# Antibody Fv variants against a bdelloid DED domain-containing protein

The target was a death effector domain (DED)-containing protein from Bdelloidea, a group of rotifers. The modelled site was a largely helical surface with a short, arginine-bearing loop.

Target sequence: MDQNSLRLRTLLIDIGDKLSNDDRITLGFLLADDVPRRDLDTIARDKRTSMNIIWETLINRQKITPENVDYLILRLENIRRMDLVRQLKQYSSTVKSGNPVVKSSTSSDLFNRIDP

Starting design: VH: EVQLVESGGGLVQPGGSLRLSCAASGFTFSIYEMNWVRQAPGKGLEWVGEIRIKALGYTTHYAESVKGRFTISRDDSKNSLYLQMNSLKTEDTAVYYCARIDLIDLSILDPEYGRPPWGQGTTVTVSS VL: DIVMTQTPLSLSVTPGQPASISCKSSQSLLDDYGYLYLNWVLQKPGQSPQRLIYEASNRSSGVPDRFSGSGSGTDFTLKISRVEAEDVGVYYCMQTLKHLTFGQGTKLEIK

Binder residues carry the prefix H: (heavy chain) or L: (light chain) and are numbered sequentially along each chain; residues without a prefix belong to the target. All structures were computed rather than measured, and each change was judged by how a prediction model rated the interface.

In the starting model, CDR-H3 lay against target I73, L74, E77, M82, V85 and K89, with CDR-H1 beside L74 and N78 and CDR-H2 on F29 and L30. The light chain met the stretch from R80 to D83, as well as R86.

## 1. L:Y33A+L:L97I

The design with L:Y33A+L:L97I ranked far worse than the start. L:Y33 in CDR-L1 had rested against target R81 and D83, and L:L97 in CDR-L3 had formed a backbone hydrogen bond with R80. The variant could not be placed reliably on the target. Removal of the aromatic ring was a plausible cause, but the two changes were not separated.

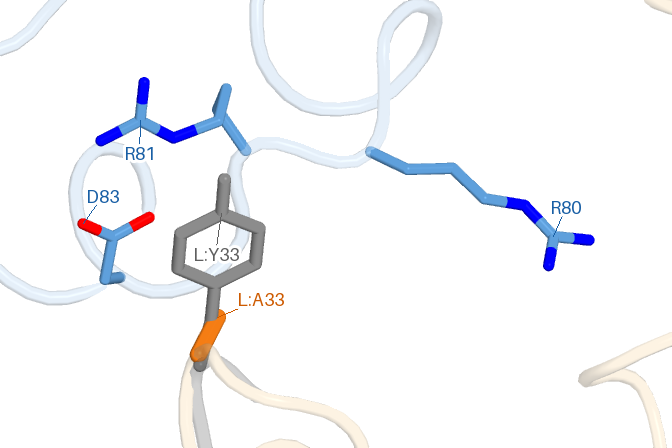
L:Y33A, with the old side chain in gray, the new one in orange and target R80, R81 and D83 in blue. Each close-up shows one of several predicted models, with close polar atoms joined by dashes; the discussion ignores those that don't recur across predictions.

## 2. H:I104V+L:Y37D

H:I104V+L:Y37D was strongly disfavored relative to the start. H:I104 in CDR-H3 had contacted target V85 and K89, while L:Y37 in CDR-L1 had lain against R80. No dependable binding mode remained. Valine is shorter than isoleucine, and aspartate replaces a broad ring with a small charged group, so either change could have cost packing.

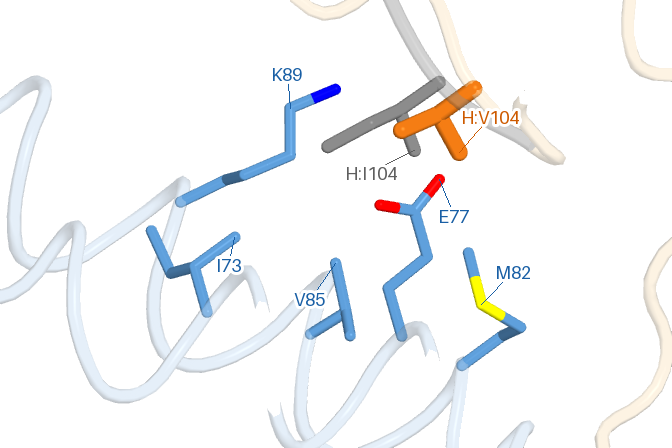
H:I104V, overlaid on the earlier pose, with target I73, E77, M82, V85 and K89.

## 3. L:Y37F

With L:Y37F, the design ranked about level with the start, which was retained. Phenylalanine lay against target R80 as tyrosine had, suggesting that the ring mattered more than its hydroxyl. Elsewhere, a backbone hydrogen bond between H:L109 and target K96 disappeared without evident cost.

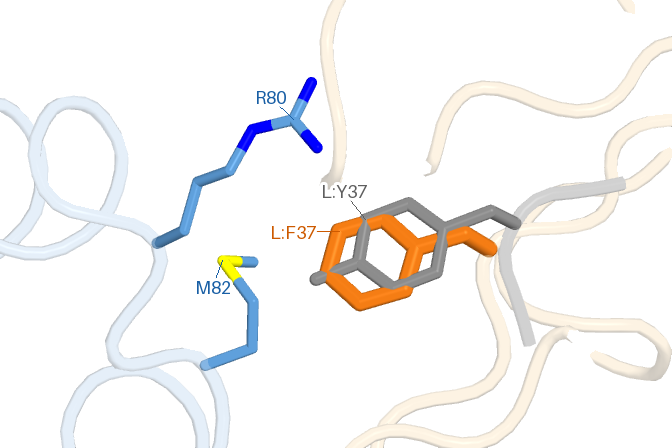
L:Y37F beside target R80 and M82.

## 4. H:L103P

The H:L103P design was predicted to bind more weakly than the start. This CDR-H3 leucine had packed against target E77 and M82 and formed a backbone hydrogen bond with E77; with proline, the binder's placement was uncertain. Proline lacks an amide hydrogen and restricts the backbone, so it may have disturbed both the bond and the packing.

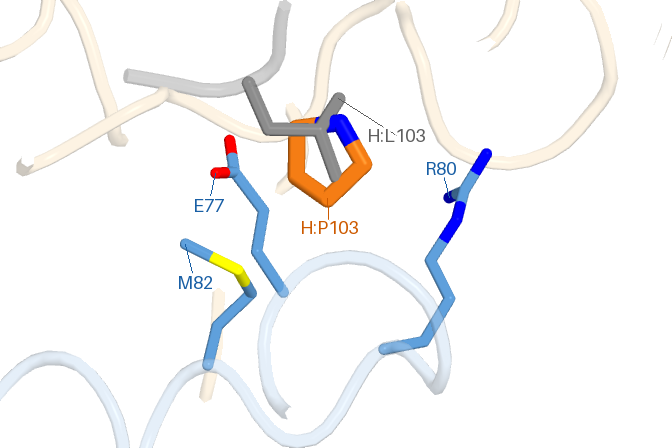
H:L103P with target E77, R80 and M82.

## 5. H:D102E+L:Y35L

Combining H:D102E+L:Y35L gave a design that ranked far worse than the start. H:D102 in CDR-H3 had only grazed target E77, whereas L:Y35 in CDR-L1 had covered M82. The calculation found no convincing complex. A longer acid may have approached the like charge of E77, or leucine may have fitted the methionine less well than a ring.

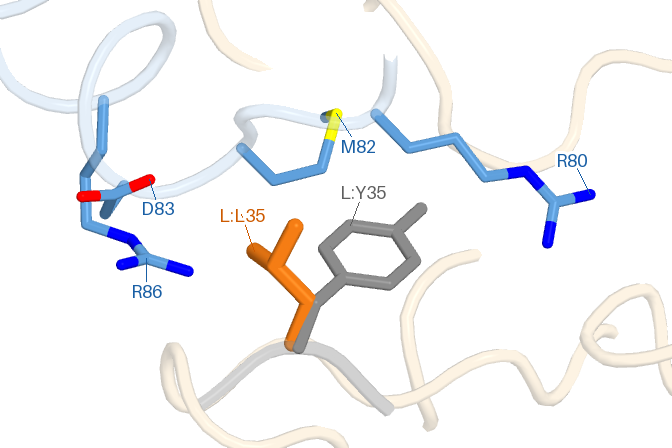
L:Y35L, overlaid on the earlier pose, with target R80, M82, D83 and R86.

## 6. L:Y33F+L:Y37R

For L:Y33F+L:Y37R, predicted binding was much weaker than for the start. The tyrosines had met target R81 and D83 (L:Y33) and R80 (L:Y37), and their replacements could not be positioned with confidence. Arginine next to R80 would be expected to cause repulsion, although loss of the L:Y33 hydroxyl could also have contributed.

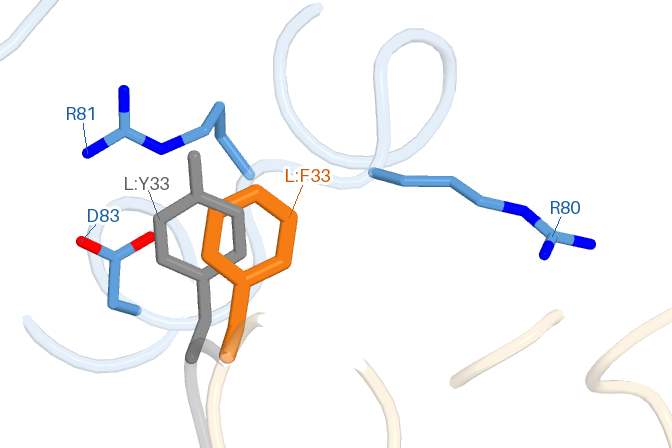
L:Y33F, superimposed on the earlier pose, with target R80, R81 and D83.

## 7. H:A55V+L:Y37E

H:A55V+L:Y37E ranked far below the start. H:A55 in CDR-H2 had sat against target F29 and L30, and L:Y37 against R80; the variant had no reliable pose. Valine may have crowded its site. However, every design with a charged replacement for L:Y37 fared badly, hinting that even an opposite charge could not substitute for a ring against R80, though each carried a second change.

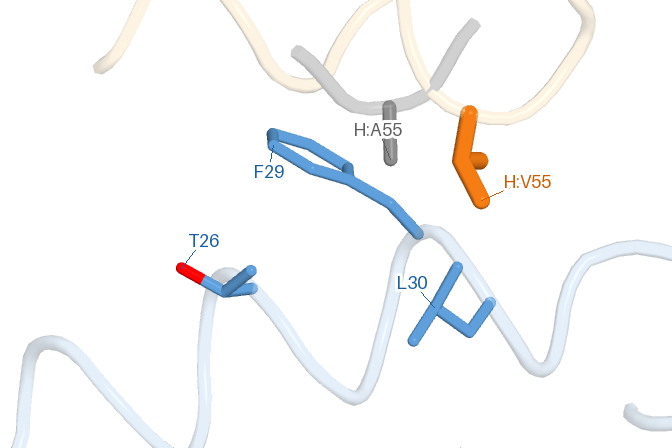
H:A55V near target T26, F29 and L30.

## 8. L:Y33L

On its own, L:Y33L was strongly disfavored by the calculation, and the start remained the best design so far. The tyrosine's packing against target R81 and D83 gave way to an ill-defined complex. Hydrophobicity alone was apparently insufficient here, and a flat ring with a polar tip probably suited these charged neighbors better than a branched side chain.

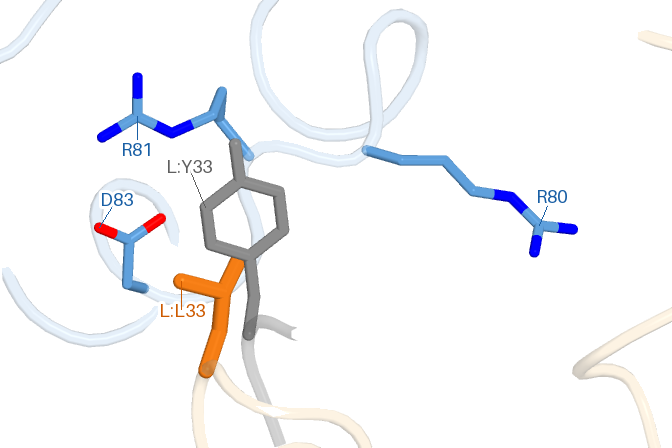
L:Y33L beside target R80, R81 and D83.

## 9. H:L56Y

H:L56Y ranked better than the start and became the best design so far. Leucine at this CDR-H2 position had scarcely reached target T26, whereas tyrosine packed against it, probably because its longer side chain spanned the gap. Nearby, packing against target L30 passed from H:A55 to H:I31, so a small rearrangement may also have contributed.

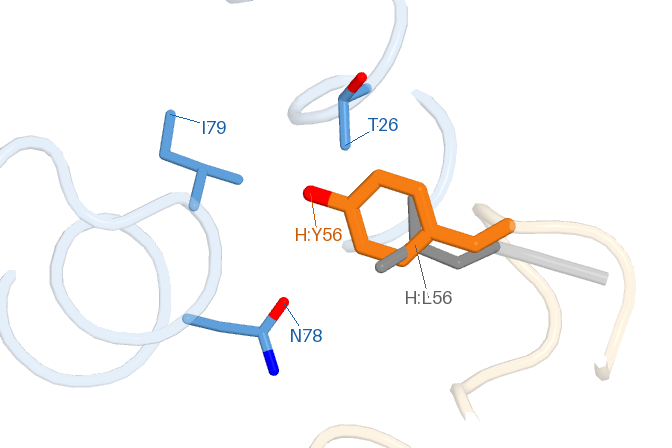
H:L56Y with target T26, N78 and I79.

## 10. L:D31S

Adding L:D31S weakened predicted binding relative to the H:L56Y design, and the change was dropped. The CDR-L1 aspartate had made marginal contact with target R80, while serine made no consistent contact with the target. Opposite charges attract without close packing, which could explain the value of so peripheral a residue.

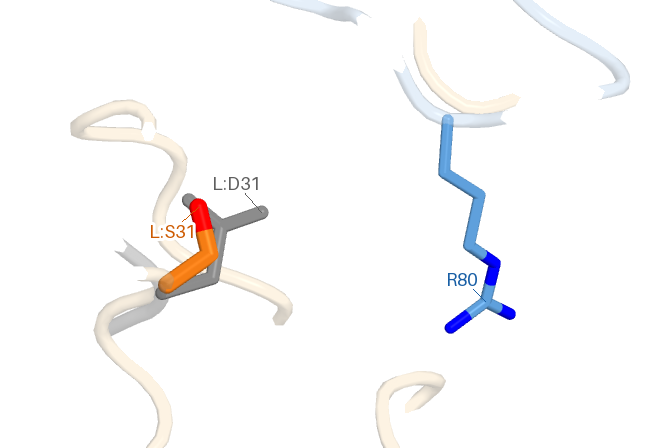
L:D31S near target R80.

## 11. L:Y37W

The L:Y37W design ranked far worse than the best design so far. Tryptophan kept the contact with target R80 and also reached M82, so the contacts alone did not explain the result. Since phenylalanine had been tolerated, the position may accommodate a single ring more readily than the bulkier indole.

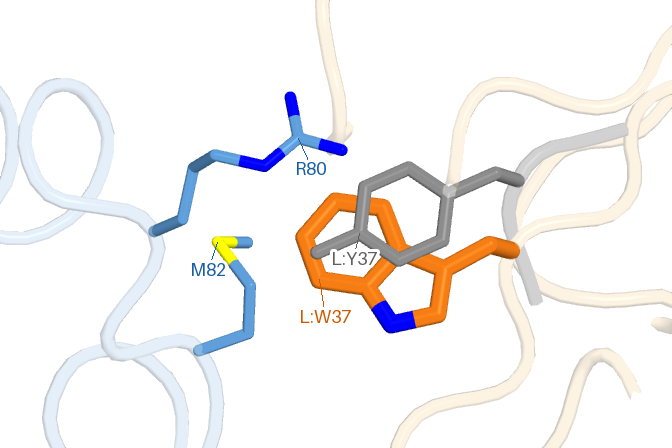
L:Y37W with target R80 and M82.

## 12. H:D110N+L:G34D

H:D110N+L:G34D was favored over the best design so far, and both changes were carried forward with H:L56Y. Neither H:D110 nor its replacement in CDR-H3 contacted the target consistently. In CDR-L1, glycine had likewise made no lasting contact, but L:D34 formed a backbone hydrogen bond with target R86. That bond, and an acid near the arginine, offered a plausible explanation, although an indirect effect of H:D110N could not be excluded.

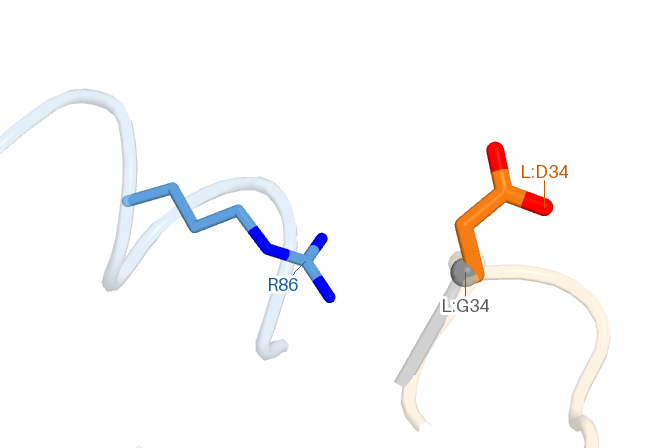
L:G34D beside target R86.

## 13. H:Y56L

The reversion H:Y56L ranked worse than design 12, so tyrosine was kept. Packing against target T26 dwindled to glancing contact with T26 and L30. This mirrored design 9 in a different background and supported the inference that the tyrosine's reach was useful.

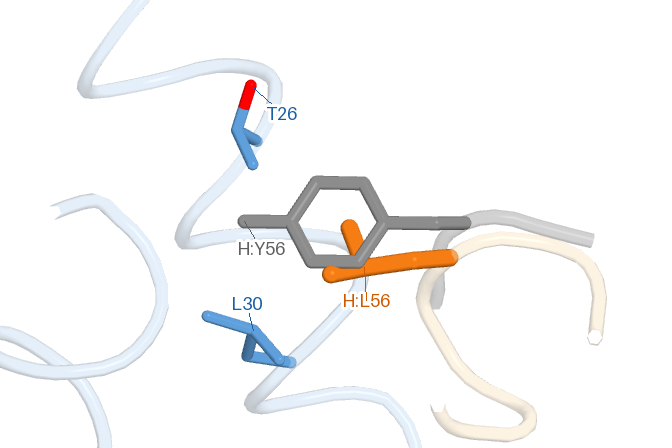
H:Y56L, with the old binder overlaid on the new pose, near target T26 and L30.

## 14. L:Y35R

With L:Y35R, the binder was predicted to bind much more weakly than design 12. Tyrosine had lain against target M82, and the arginine variant yielded no trustworthy placement. The change probably removed a good partner for the methionine while bringing positive charge toward R80, R81 and R86. Loss of the ring would also fit design 5.

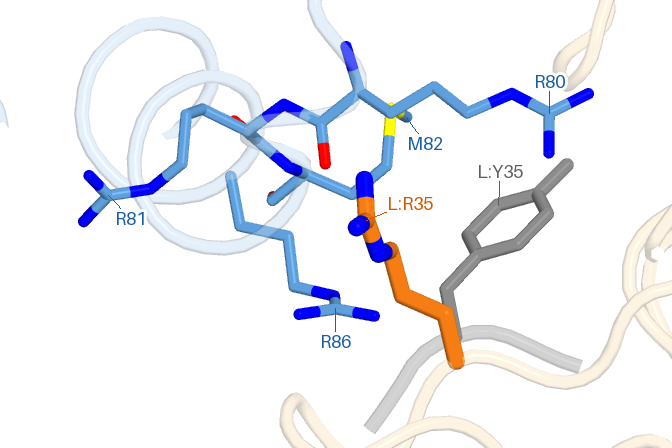
L:Y35R, overlaid on the earlier pose, with target R80, R81, M82 and R86.

## 15. H:L109F

H:L109F left the ranking essentially unchanged from design 12 and was not adopted. The CDR-H3 leucine had contacted target I73; phenylalanine instead met S93, K96 and V101 as the binder shifted. The new packing may simply have offset the old.

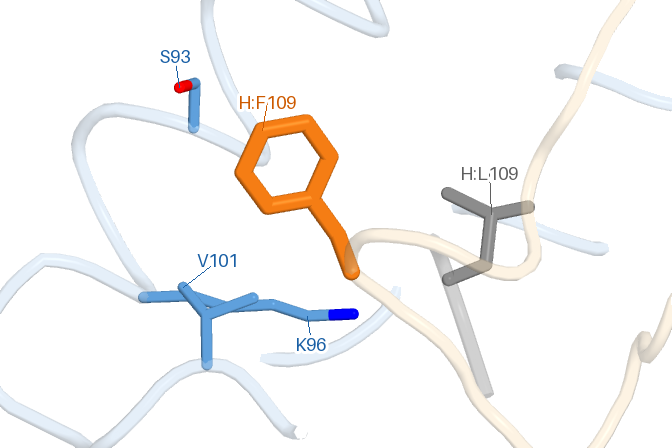
H:L109F, with the old binder superimposed on the new pose, near target S93, K96 and V101.

## 16. H:I53L+H:A55P

The CDR-H2 pair H:I53L+H:A55P ranked about the same as design 12, which remained the best design so far. H:I53 had lightly brushed target L30 and N78, and leucine brushed only L30. Proline preserved the alanine's contact with F29. Both positions stayed nonpolar and kept similar contacts, which may explain the tolerance.

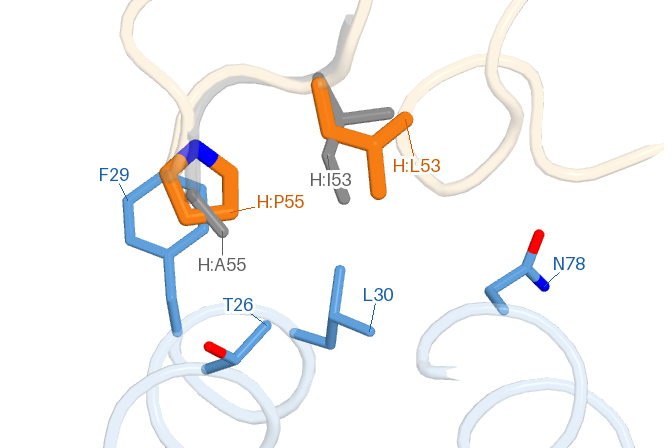
H:I53L+H:A55P with target T26, F29, L30 and N78.

## 17. L:H99G

L:H99G was neither favored nor disfavored relative to design 12 and was not kept. Neither histidine nor glycine at this CDR-L3 position engaged the target consistently, suggesting that the side chain contributed little. The binder moved and H:Y32 came to rest against target N78, with no net benefit.

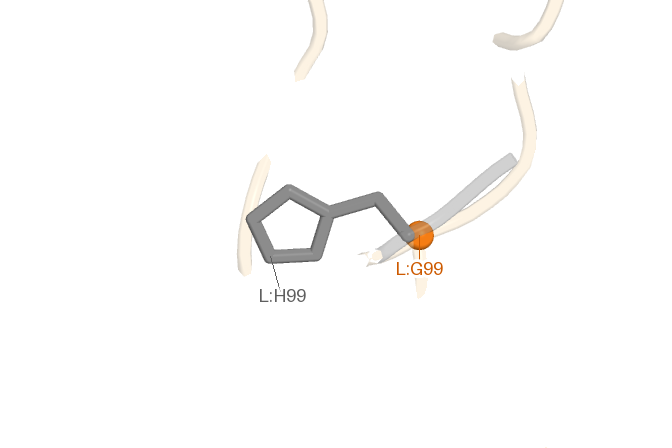
L:H99G, with no target residue close enough to be drawn.

## Final design and interface preferences

Design 12, carrying H:L56Y+H:D110N+L:G34D, was the best overall. It ranked far better than the start, and its interface was predicted with confidence.

Final design: VH: EVQLVESGGGLVQPGGSLRLSCAASGFTFSIYEMNWVRQAPGKGLEWVGEIRIKAYGYTTHYAESVKGRFTISRDDSKNSLYLQMNSLKTEDTAVYYCARIDLIDLSILNPEYGRPPWGQGTTVTVSS VL: DIVMTQTPLSLSVTPGQPASISCKSSQSLLDDYDYLYLNWVLQKPGQSPQRLIYEASNRSSGVPDRFSGSGSGTDFTLKISRVEAEDVGVYYCMQTLKHLTFGQGTKLEIK

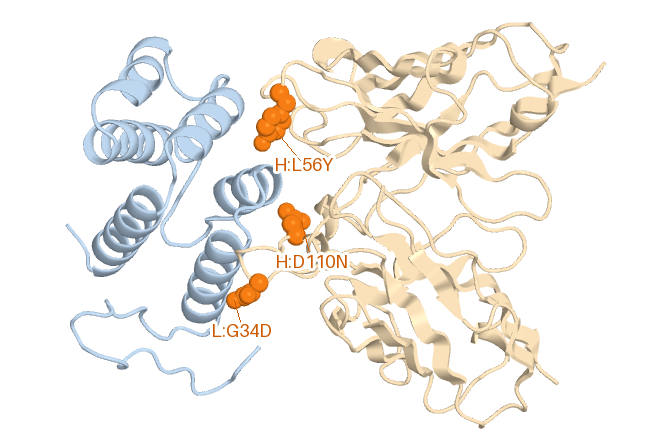
The whole final complex, with the target in pale blue, the binder in pale orange and side chains that differ from the start as orange spheres.

The predictions favored aromatic CDR-L1 residues along the target's R80 to D83 stretch: L:Y33 against R81 and D83, L:Y35 against M82, and L:Y37 or L:F37 against R80. They also favored acids around the target's arginines, namely L:D31 near R80 and possibly L:D34 near R86, although the latter was tested only alongside H:D110N. The L:E55 salt bridge with R86 and the backbone hydrogen bonds of L:T96 and L:L97 with R80 were present in both the starting and final models, but their contributions were not isolated.

On the heavy chain, the favored design placed hydrophobic side chains on the target helices: H:L103 on M82, H:I104 on V85, H:L109 on I73, and H:I31, H:L106 and H:Y113 around L74. H:L103 and H:I104 also formed backbone hydrogen bonds with E77. In CDR-H2, H:Y56 was preferred to leucine against T26, and a compact residue, H:A55 or H:P55, was accommodated against F29.

The calculation argued against proline in place of H:L103, tryptophan in place of L:Y37, serine in place of L:D31, and aliphatic or charged replacements for the contacting CDR-L1 tyrosines. Overall, it favored single aromatic rings on the arginine-bearing loop and its neighbors, acidic residues around them, and hydrophobic packing along the adjoining helices.